Fitting a nanobody to the D-alanyl carrier protein of Streptococcus pneumoniae

The surface this nanobody covered on the pneumococcal D-alanyl carrier protein was mostly helical. One face of the C-terminal helix offered a small hydrophobic patch bordered by polar and charged side chains, with the start of the chain lying alongside. All structures here were computed, and the effects on binding are predictions that have not been checked by experiment.

Target sequence: MDIKSEVIEIIDELFMEDVSDMMDEDLFDAGVLDSMGTVELIVEIENRFDIRVPVTEFGRDDWNTANKIIAGIVELQNA

Starting nanobody: EVQLVESGGGLVQAGGSLRLSCVASGIDISDDEMAWYRQPPGNERDWVATIVGDYAVYADSVKGRFTVSRDNAKNTLYLQMNSLEPEDTATYYCWDYDNKIWGQGTLVTVSS

Structure prediction before any mutation:
């Protein structure tokens, strides 16, 4: 399963939201994500992709859309 | 037929610039996750950059020197390469994560 499909699945599992047609929309403004949800999302991403997300480098604006999350995972996997 | 075709490679002196193009045919790459990879002579294919939507991430070795962009009207992915170094010498490939297709590659040679 590719990273894009996995990210869509994680968001649906955690937040009961299908983001497949809103990949560039701000997830906080859309009400999909909040501060606690961000913590849950990061933990699931770390486990699913076997990476470490440096929380000091990933503020709200860095991971506020599904496409930015995907790009961040790619960057971390190739670090 | 579905294909990705890279162009823009060539011989350039160190410190120079090149812009690579990757033109897609038979598929629409506008919303696709796309990447540039490179294969130095005698080495494995290395990740260079990935673009998701309009957001791009880069390998540390090219940050600040290379920029990925796309022109959806032309169904084309670009790699702007500035401040080129001999270590950037490689065959450059575009990759479409969504359709799982490689381009044929374009050779970049950076002379000292």
């Amino acid at each position: 399963m590719d990273i894009k499909s996995e990210v869509i699945e994680i968001i649906d599992e955690l937040f009961m939201e299908d983001v497949s047609d809103m990949m560039d929309e701000d997830l906080f403004d859309a009400g999909v994500l909040d501060s606690m949800g961000t913590v849950e999302l990061i933990v699931e991403i770390e486990n699913r992709f076997d990476i470490r997300v440096p929380v000091t480098e990933f503020g709200r604006d860095d991971w506020n859309t599904a496409n930015k999350i995907i790009a961040g995972i790619v960057e971390l996997q190739n670090a | 037929e579905v294909q990705l075709v890279e162009s823009g490679g060539g011989l350039v002196q160190a410190g120079g610039s090149l812009r690579l193009s990757c033109v897609a045919s038979g598929i629409d790459i506008s919303d696709d996750e796309m990447a540039w990879y490179r294969q130095p002579p005698g080495n494995e294919r290395d990740w260079v950059a990935t673009i998701v939507g309009d957001y791009a991430v880069y390998a540390d070795s090219v940050k600040g020197r290379f920029t990925v962009s796309r022109d959806n009207a032309k169904n084309t992915l670009y790699l702007q390469m500035n401040s080129l170094e001999p270590e950037d010498t490689a065959t450059y490939y575009c990759w479409d994560y969504d359709n799982k297709i490689w381009g044929q590659g374009t050779l970049v040679t950076v002379s000292s």

Residues are numbered sequentially along each chain, without an antibody numbering scheme. At the start, the binder's CDR2 lay across the target helix from Asn67 to Glu75. In the binder's framework, Trp47 rested on target Val74 and Asn78, and Lys63 formed a salt bridge with target Glu75. Each candidate was built on the best design so far, the baseline, and compared with it.

1. The first candidate combined E33N, D54S and Y97D. Binder Glu33 in CDR1 had rested against target Ile70, Asp54 in CDR2 had no consistent partner, and Tyr97 in CDR3 had grazed target Asp2 and Val74. The trio was flagged as far tighter in predicted binding and became the baseline. Asn33 only brushed target Lys4 and Ile70, Ser54 stayed unengaged, and Asp97 sat near the like charge of target Asp2, as binder Asp98 now did too. Elsewhere, binder Asp31 gained a backbone hydrogen bond to target Lys4, and binder Val57 reached target Val74. A better overall seating may have outweighed the repulsion, but no single substitution could be credited.

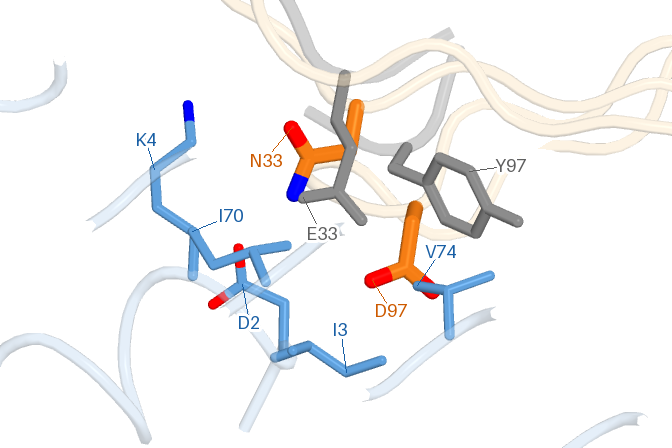
E33N and Y97D near target Asp2, Ile3, Lys4, Ile70 and Val74, with old side chains in gray, new ones in orange and target residues in blue. Each close-up shows one of several predicted models, with close polar atoms joined by dashes; the text counts only contacts that most of the models share.

2. Next came D32E in CDR1 with V52L and Y55W in CDR2. Asp32 had lightly touched target Lys4, Val52 had nestled against target Asn67, Ile70 and Ala71, and Tyr55 had leaned on target Asn67 and Lys68. As a variant of the baseline, this was predicted to be a far weaker binder. It could not be placed reliably on the target. All three side chains grew, so crowding was plausible, though its source was unclear.

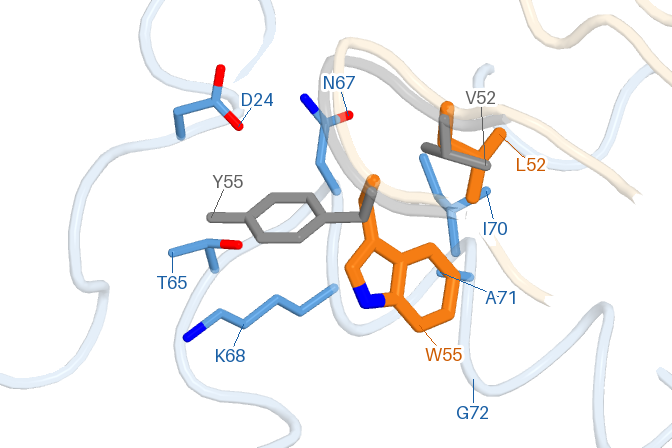
Y55W and V52L overlaid on the baseline pose, near target Asn67, Lys68, Ile70 and Ala71.

3. G53N added a side chain to a CDR2 glycine that had just reached target Asn67. The variant bound worse in the prediction and was dropped, even though Asn53 made a hydrogen bond to target Asp24. The loop may have depended on glycine's small size or backbone freedom more than it profited from that bond.

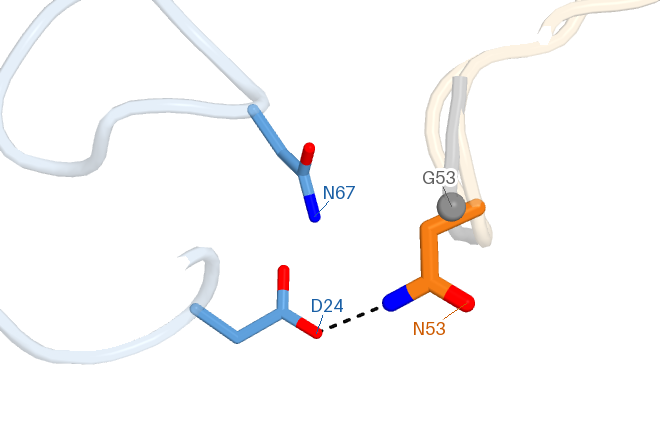
G53N beside target Asp24 and Asn67.

4. This candidate joined N33D, V52L and V57G. Asn33 had skimmed target Lys4 and Ile70, while Val52 had covered target Asn67, Ile70 and Ala71, and Val57 in CDR2 had covered target Ala71, Val74 and Glu75. As a result of these substitutions, much predicted affinity was lost, and no dependable binding orientation emerged. Reshaping both valines could have spoiled the hydrophobic fit, although the added charge might also have contributed.

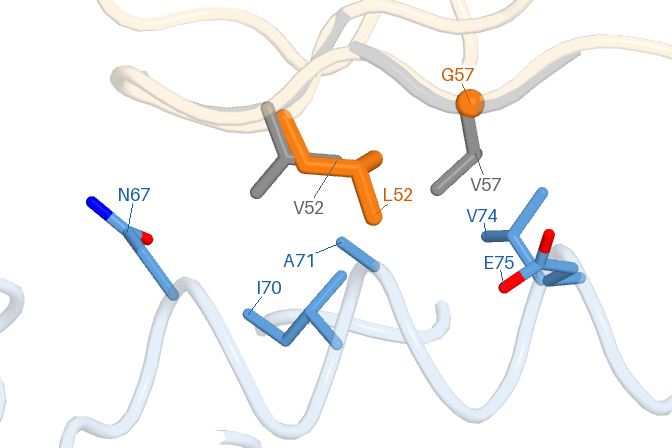
V52L and V57G overlaid on the baseline pose, with target Asn67, Ile70, Ala71, Val74 and Glu75.

5. D97M replaced the CDR3 aspartate lying close to target Asp2 with a neutral, flexible side chain. With this substitution made, binding was expected to be poorer, so Asp97 stayed. Met97 made only glancing contact with target Val74. Removing an apparent repulsion had not helped, and the contacts did not explain why.

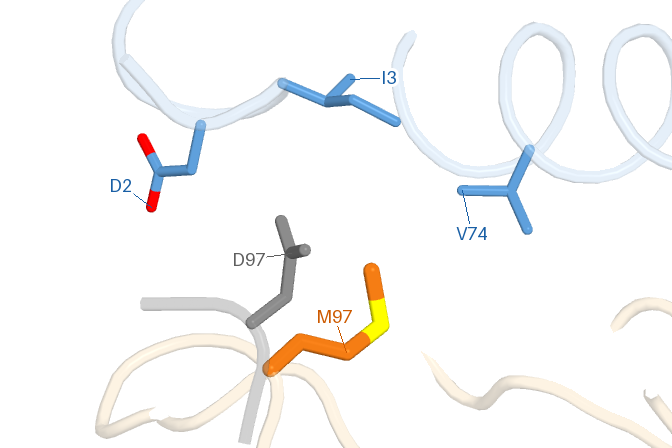
D97M with target Asp2, Ile3 and Val74.

6. T50I put a larger, fully hydrophobic residue in CDR2, where Thr50 had pressed against target Val74. The prediction flagged it as far looser than the baseline. The model gave no trustworthy complex. Isoleucine ordinarily suits a valine neighbor, so the trouble may have been a lack of room or the loss of the hydroxyl.

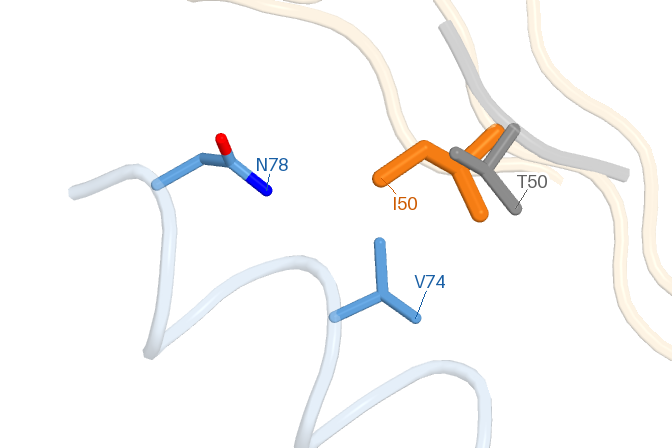
T50I superimposed on the baseline pose, beside target Val74 and Asn78.

7. D31E and D32W in CDR1 were tried with V57M. Asp31 had made the backbone hydrogen bond to target Lys4, Asp32 had brushed that lysine, and Val57 had sat on target Ala71, Val74 and Glu75. Relative to the baseline, this was a much weaker binder by computation. Its position on the target was uncertain. Extra bulk in either loop might have been responsible.

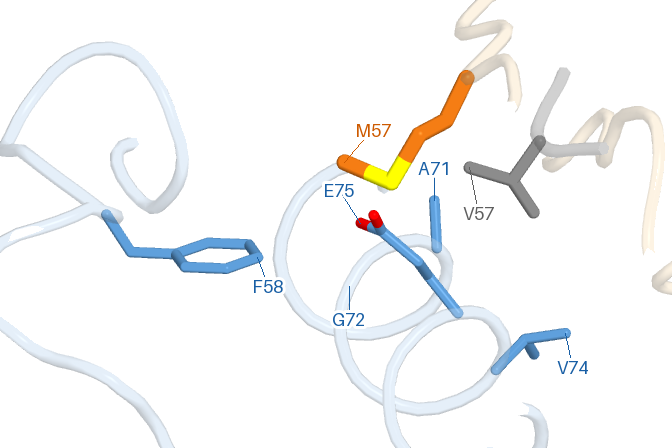
V57M among target Ala71, Gly72, Val74 and Glu75.

8. V52Q introduced a longer, polar side chain where valine had fitted against target Asn67, Ile70 and Ala71. The variant was predicted to bind far worse, and it found no convincing placement. An amide was probably a poor match for the nonpolar isoleucine and alanine, and its greater reach may have mattered as well.

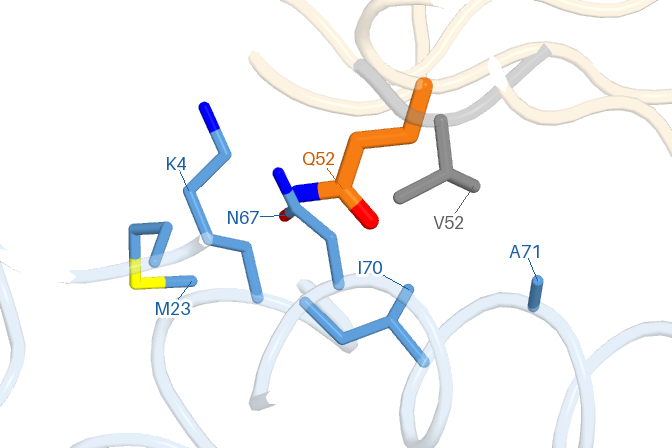
V52Q laid onto the baseline pose, near target Asn67, Ile70 and Ala71.

9. Y55N exchanged the CDR2 ring lying on target Asn67 and Lys68 for a small amide. As a result, predicted affinity was gained, and this candidate became the baseline. Asn55 still lay against Lys68 but gave up the packing with Asn67. This polar border may have suited a compact polar residue better than an aromatic one, although no new contact accounted for the gain.

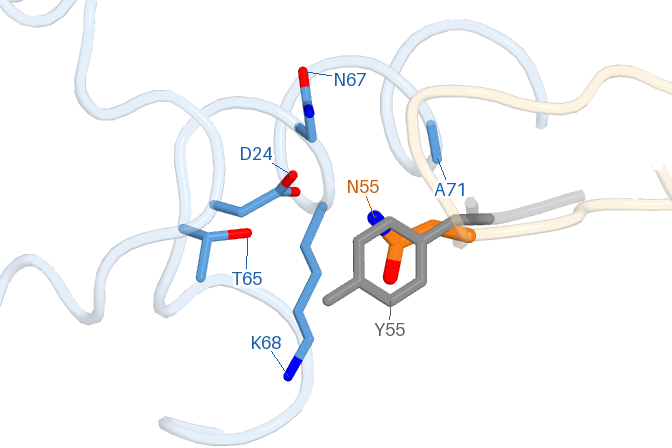
Y55N with target Asp24, Thr65, Asn67, Lys68 and Ala71.

10. D28T removed a negative charge from a CDR1 position that had no lasting contact with the target. With threonine there, binding was expected to be comparable, and the baseline was kept. Thr28 was equally uninvolved, which probably explained why the exchange mattered so little.

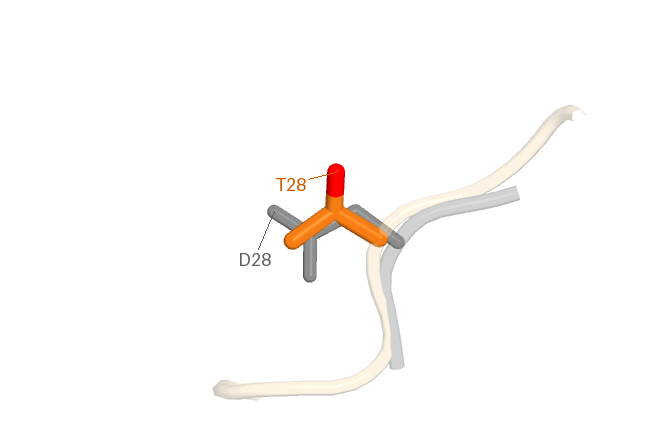
D28T, with no target residue near enough to be drawn.

11. G53K placed a long, positively charged side chain at the glycine that had grazed target Asn67. It was flagged as much looser in modeled binding. No reliable arrangement appeared, and so no evidence of a salt bridge with nearby target Asp24. Together with G53N, this suggested that the position needed glycine's compactness or flexibility.

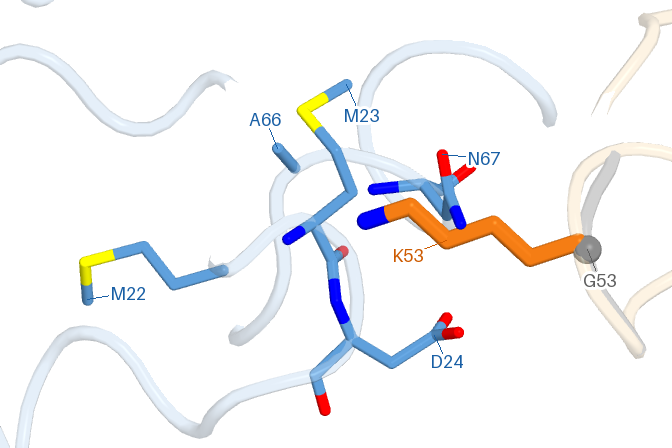
G53K overlaid on the baseline pose, near target Met23, Asp24 and Asn67.

12. D97S swapped the aspartate near target Asp2 for a small, uncharged polar residue. As a variant of the baseline, it was computed to be a far weaker binder. Ser97 retained just a faint contact with Asp2. Since methionine had also lost ground, the carboxylate seemed to do something useful, perhaps in shaping CDR3, that these contacts did not reveal.

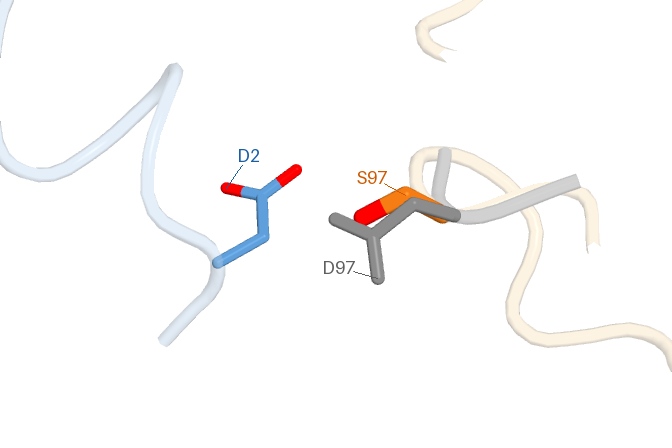
D97S beside target Asp2.

13. V52L was now tested alone, lengthening the side chain that met target Asn67, Ile70 and Ala71. The variant bound far worse in the prediction and had no well-defined position on the target. Leucine preserved the hydrophobic character yet fared badly, as glutamine had, so valine's short, beta-branched shape was probably what counted. This substitution could have been enough to sink candidates 2 and 4, though that did not clear their other changes.

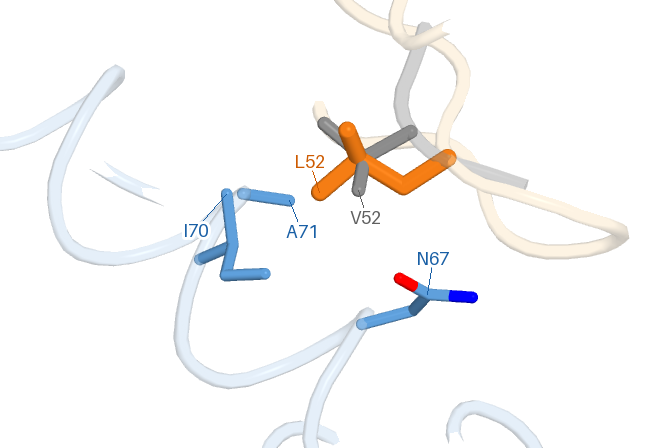
V52L with target Asn67, Ile70 and Ala71.

14. V57T and Y58D altered adjacent CDR2 residues. Val57 had rested on target Ala71, Val74 and Glu75, and Tyr58 had marginal contact with that glutamate. The pair cost a large amount of predicted affinity, leaving the binding geometry unresolved. A hydroxyl on the hydrophobic patch and a new acid near Glu75 were both plausible causes, but could not be separated.

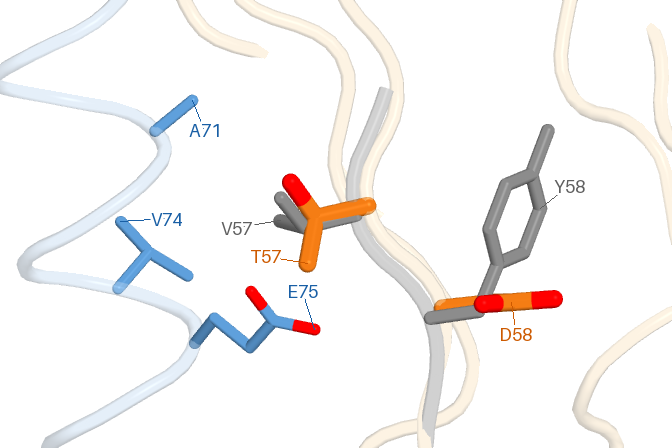
V57T and Y58D superimposed on the baseline pose, with target Ala71, Val74 and Glu75.

15. V57Y set an aromatic ring where valine had spanned target Ala71, Val74 and Glu75. With this change alone, binding was expected to be far poorer. The nanobody could not be positioned with confidence, possibly because the ring was too large to let CDR2 lie close against the helix.

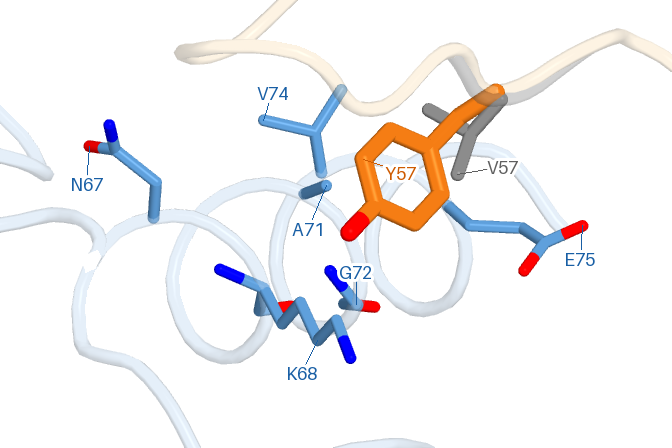
V57Y laid onto the baseline pose, near target Lys68, Ala71, Val74 and Glu75.

16. G53S, Y58I and D97G came together. Gly53 and Tyr58 had lightly touched target Asn67 and Glu75, respectively, and Asp97 had neighbored target Asp2. Against the baseline, this candidate was modeled as a much weaker binder, with no credible complex to inspect. That agreed with earlier losses at binder positions 53 and 97 but said little about position 58.

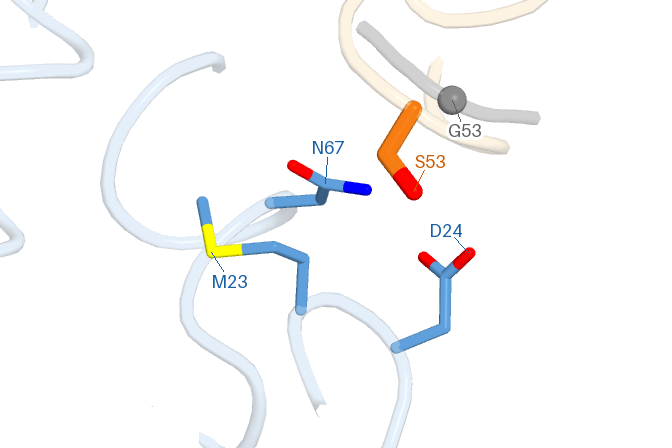
G53S overlaid on the baseline pose, beside target Met23, Asp24 and Asn67.

17. N33G was paired with D98W. Asn33 had skimmed target Lys4 and Ile70, and Asp98 in CDR3 had formed a salt bridge with that lysine. The variant was predicted to bind worse and was set aside. Trp98 lay against both target residues, while Gly33 had no stable contact. Binder Asp31 lost its backbone hydrogen bond to Lys4, Val57 came off target Val74, and Asp97 no longer sat close to target Asp2. The new packing apparently did not repay the lost interactions, though neither substitution was tested alone.

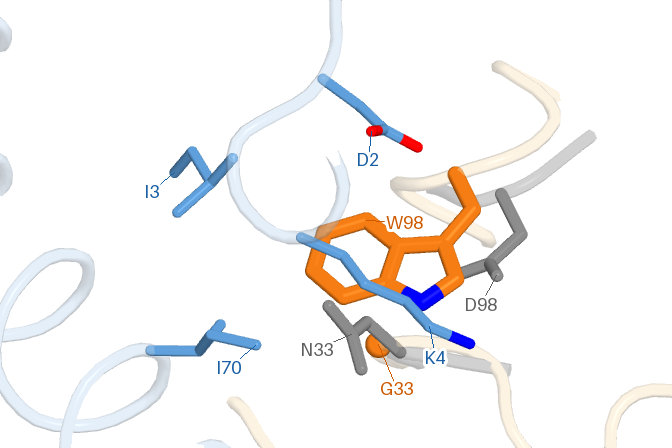
D98W and N33G with target Asp2, Ile3, Lys4 and Ile70.

18. D31P was combined with T50S. Asp31 had supplied the backbone hydrogen bond to target Lys4, and Thr50 had leaned on target Val74. As a result of the pair, predicted affinity rose, and both were carried forward. Pro31 kept the hydrogen bond, while Ser50 only grazed Val74. Elsewhere in the binder, Asn33 settled onto target Ile70, Asp97 hydrogen-bonded to the backbone of target Ile3, and Asp98 added packing against target Lys4. Proline may have stiffened CDR1, or serine may have allowed closer seating; their separate contributions remained unknown.

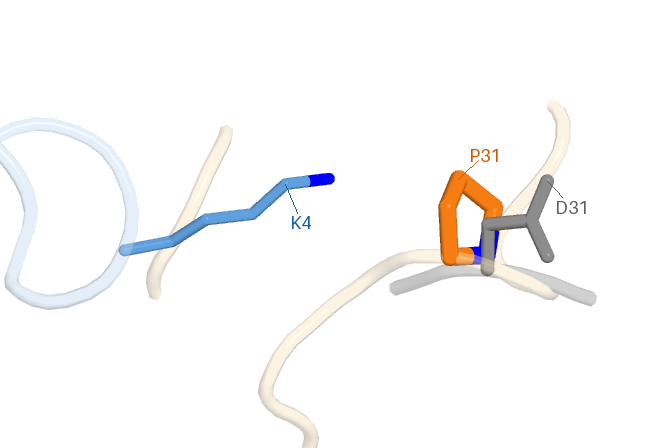
D31P beside target Lys4.

Candidate 18 was the best design overall, carrying D31P, E33N, T50S, D54S, Y55N and Y97D. It was predicted to bind far better than the starting nanobody, and its interface was modeled with confidence.

Final nanobody: EVQLVESGGGLVQAGGSLRLSCVASGIDISPDNMAWYRQPPGNERDWVASIVGSNAVYADSVKGRFTVSRDNAKNTLYLQMNSLEPEDTATYYCWDDDNKIWGQGTLVTVSS

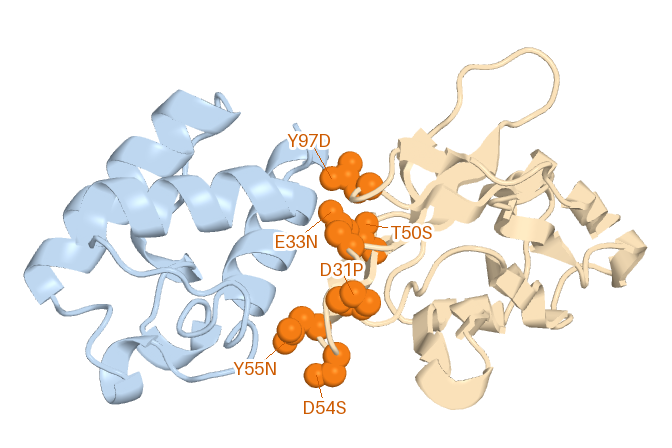
The whole final complex, with the target in pale blue, the binder in pale orange and side chains that differ from the start as orange spheres.

Against this target's helix, the predictions favored compact side chains. The binder's Val52 covered target Asn67, Ile70 and Ala71, and its Val57 covered target Ala71 and Glu75; every candidate that replaced either valine fared far worse. Around them, the preferred binder residues were glycine at 53, asparagine at 55 against target Lys68, and serine or threonine at 50. Framework Trp47 on target Val74 and Asn78, and Lys63 paired with target Glu75, also carried the interface, though neither was varied.

Toward the target's N-terminus, the predictions favored polar contacts: binder Pro31 with its backbone hydrogen bond to target Lys4, binder Asp98 salt-bridged to the same lysine, and binder Asp97 bonded to the backbone of target Ile3. Binder Asn33 on target Ile70 and binder Lys100 on target Asp2 completed that side. The changes to avoid, by these predictions, were added bulk at binder positions 50, 52, 53 and 57, and removal of Asp97 merely because it sat near another acid.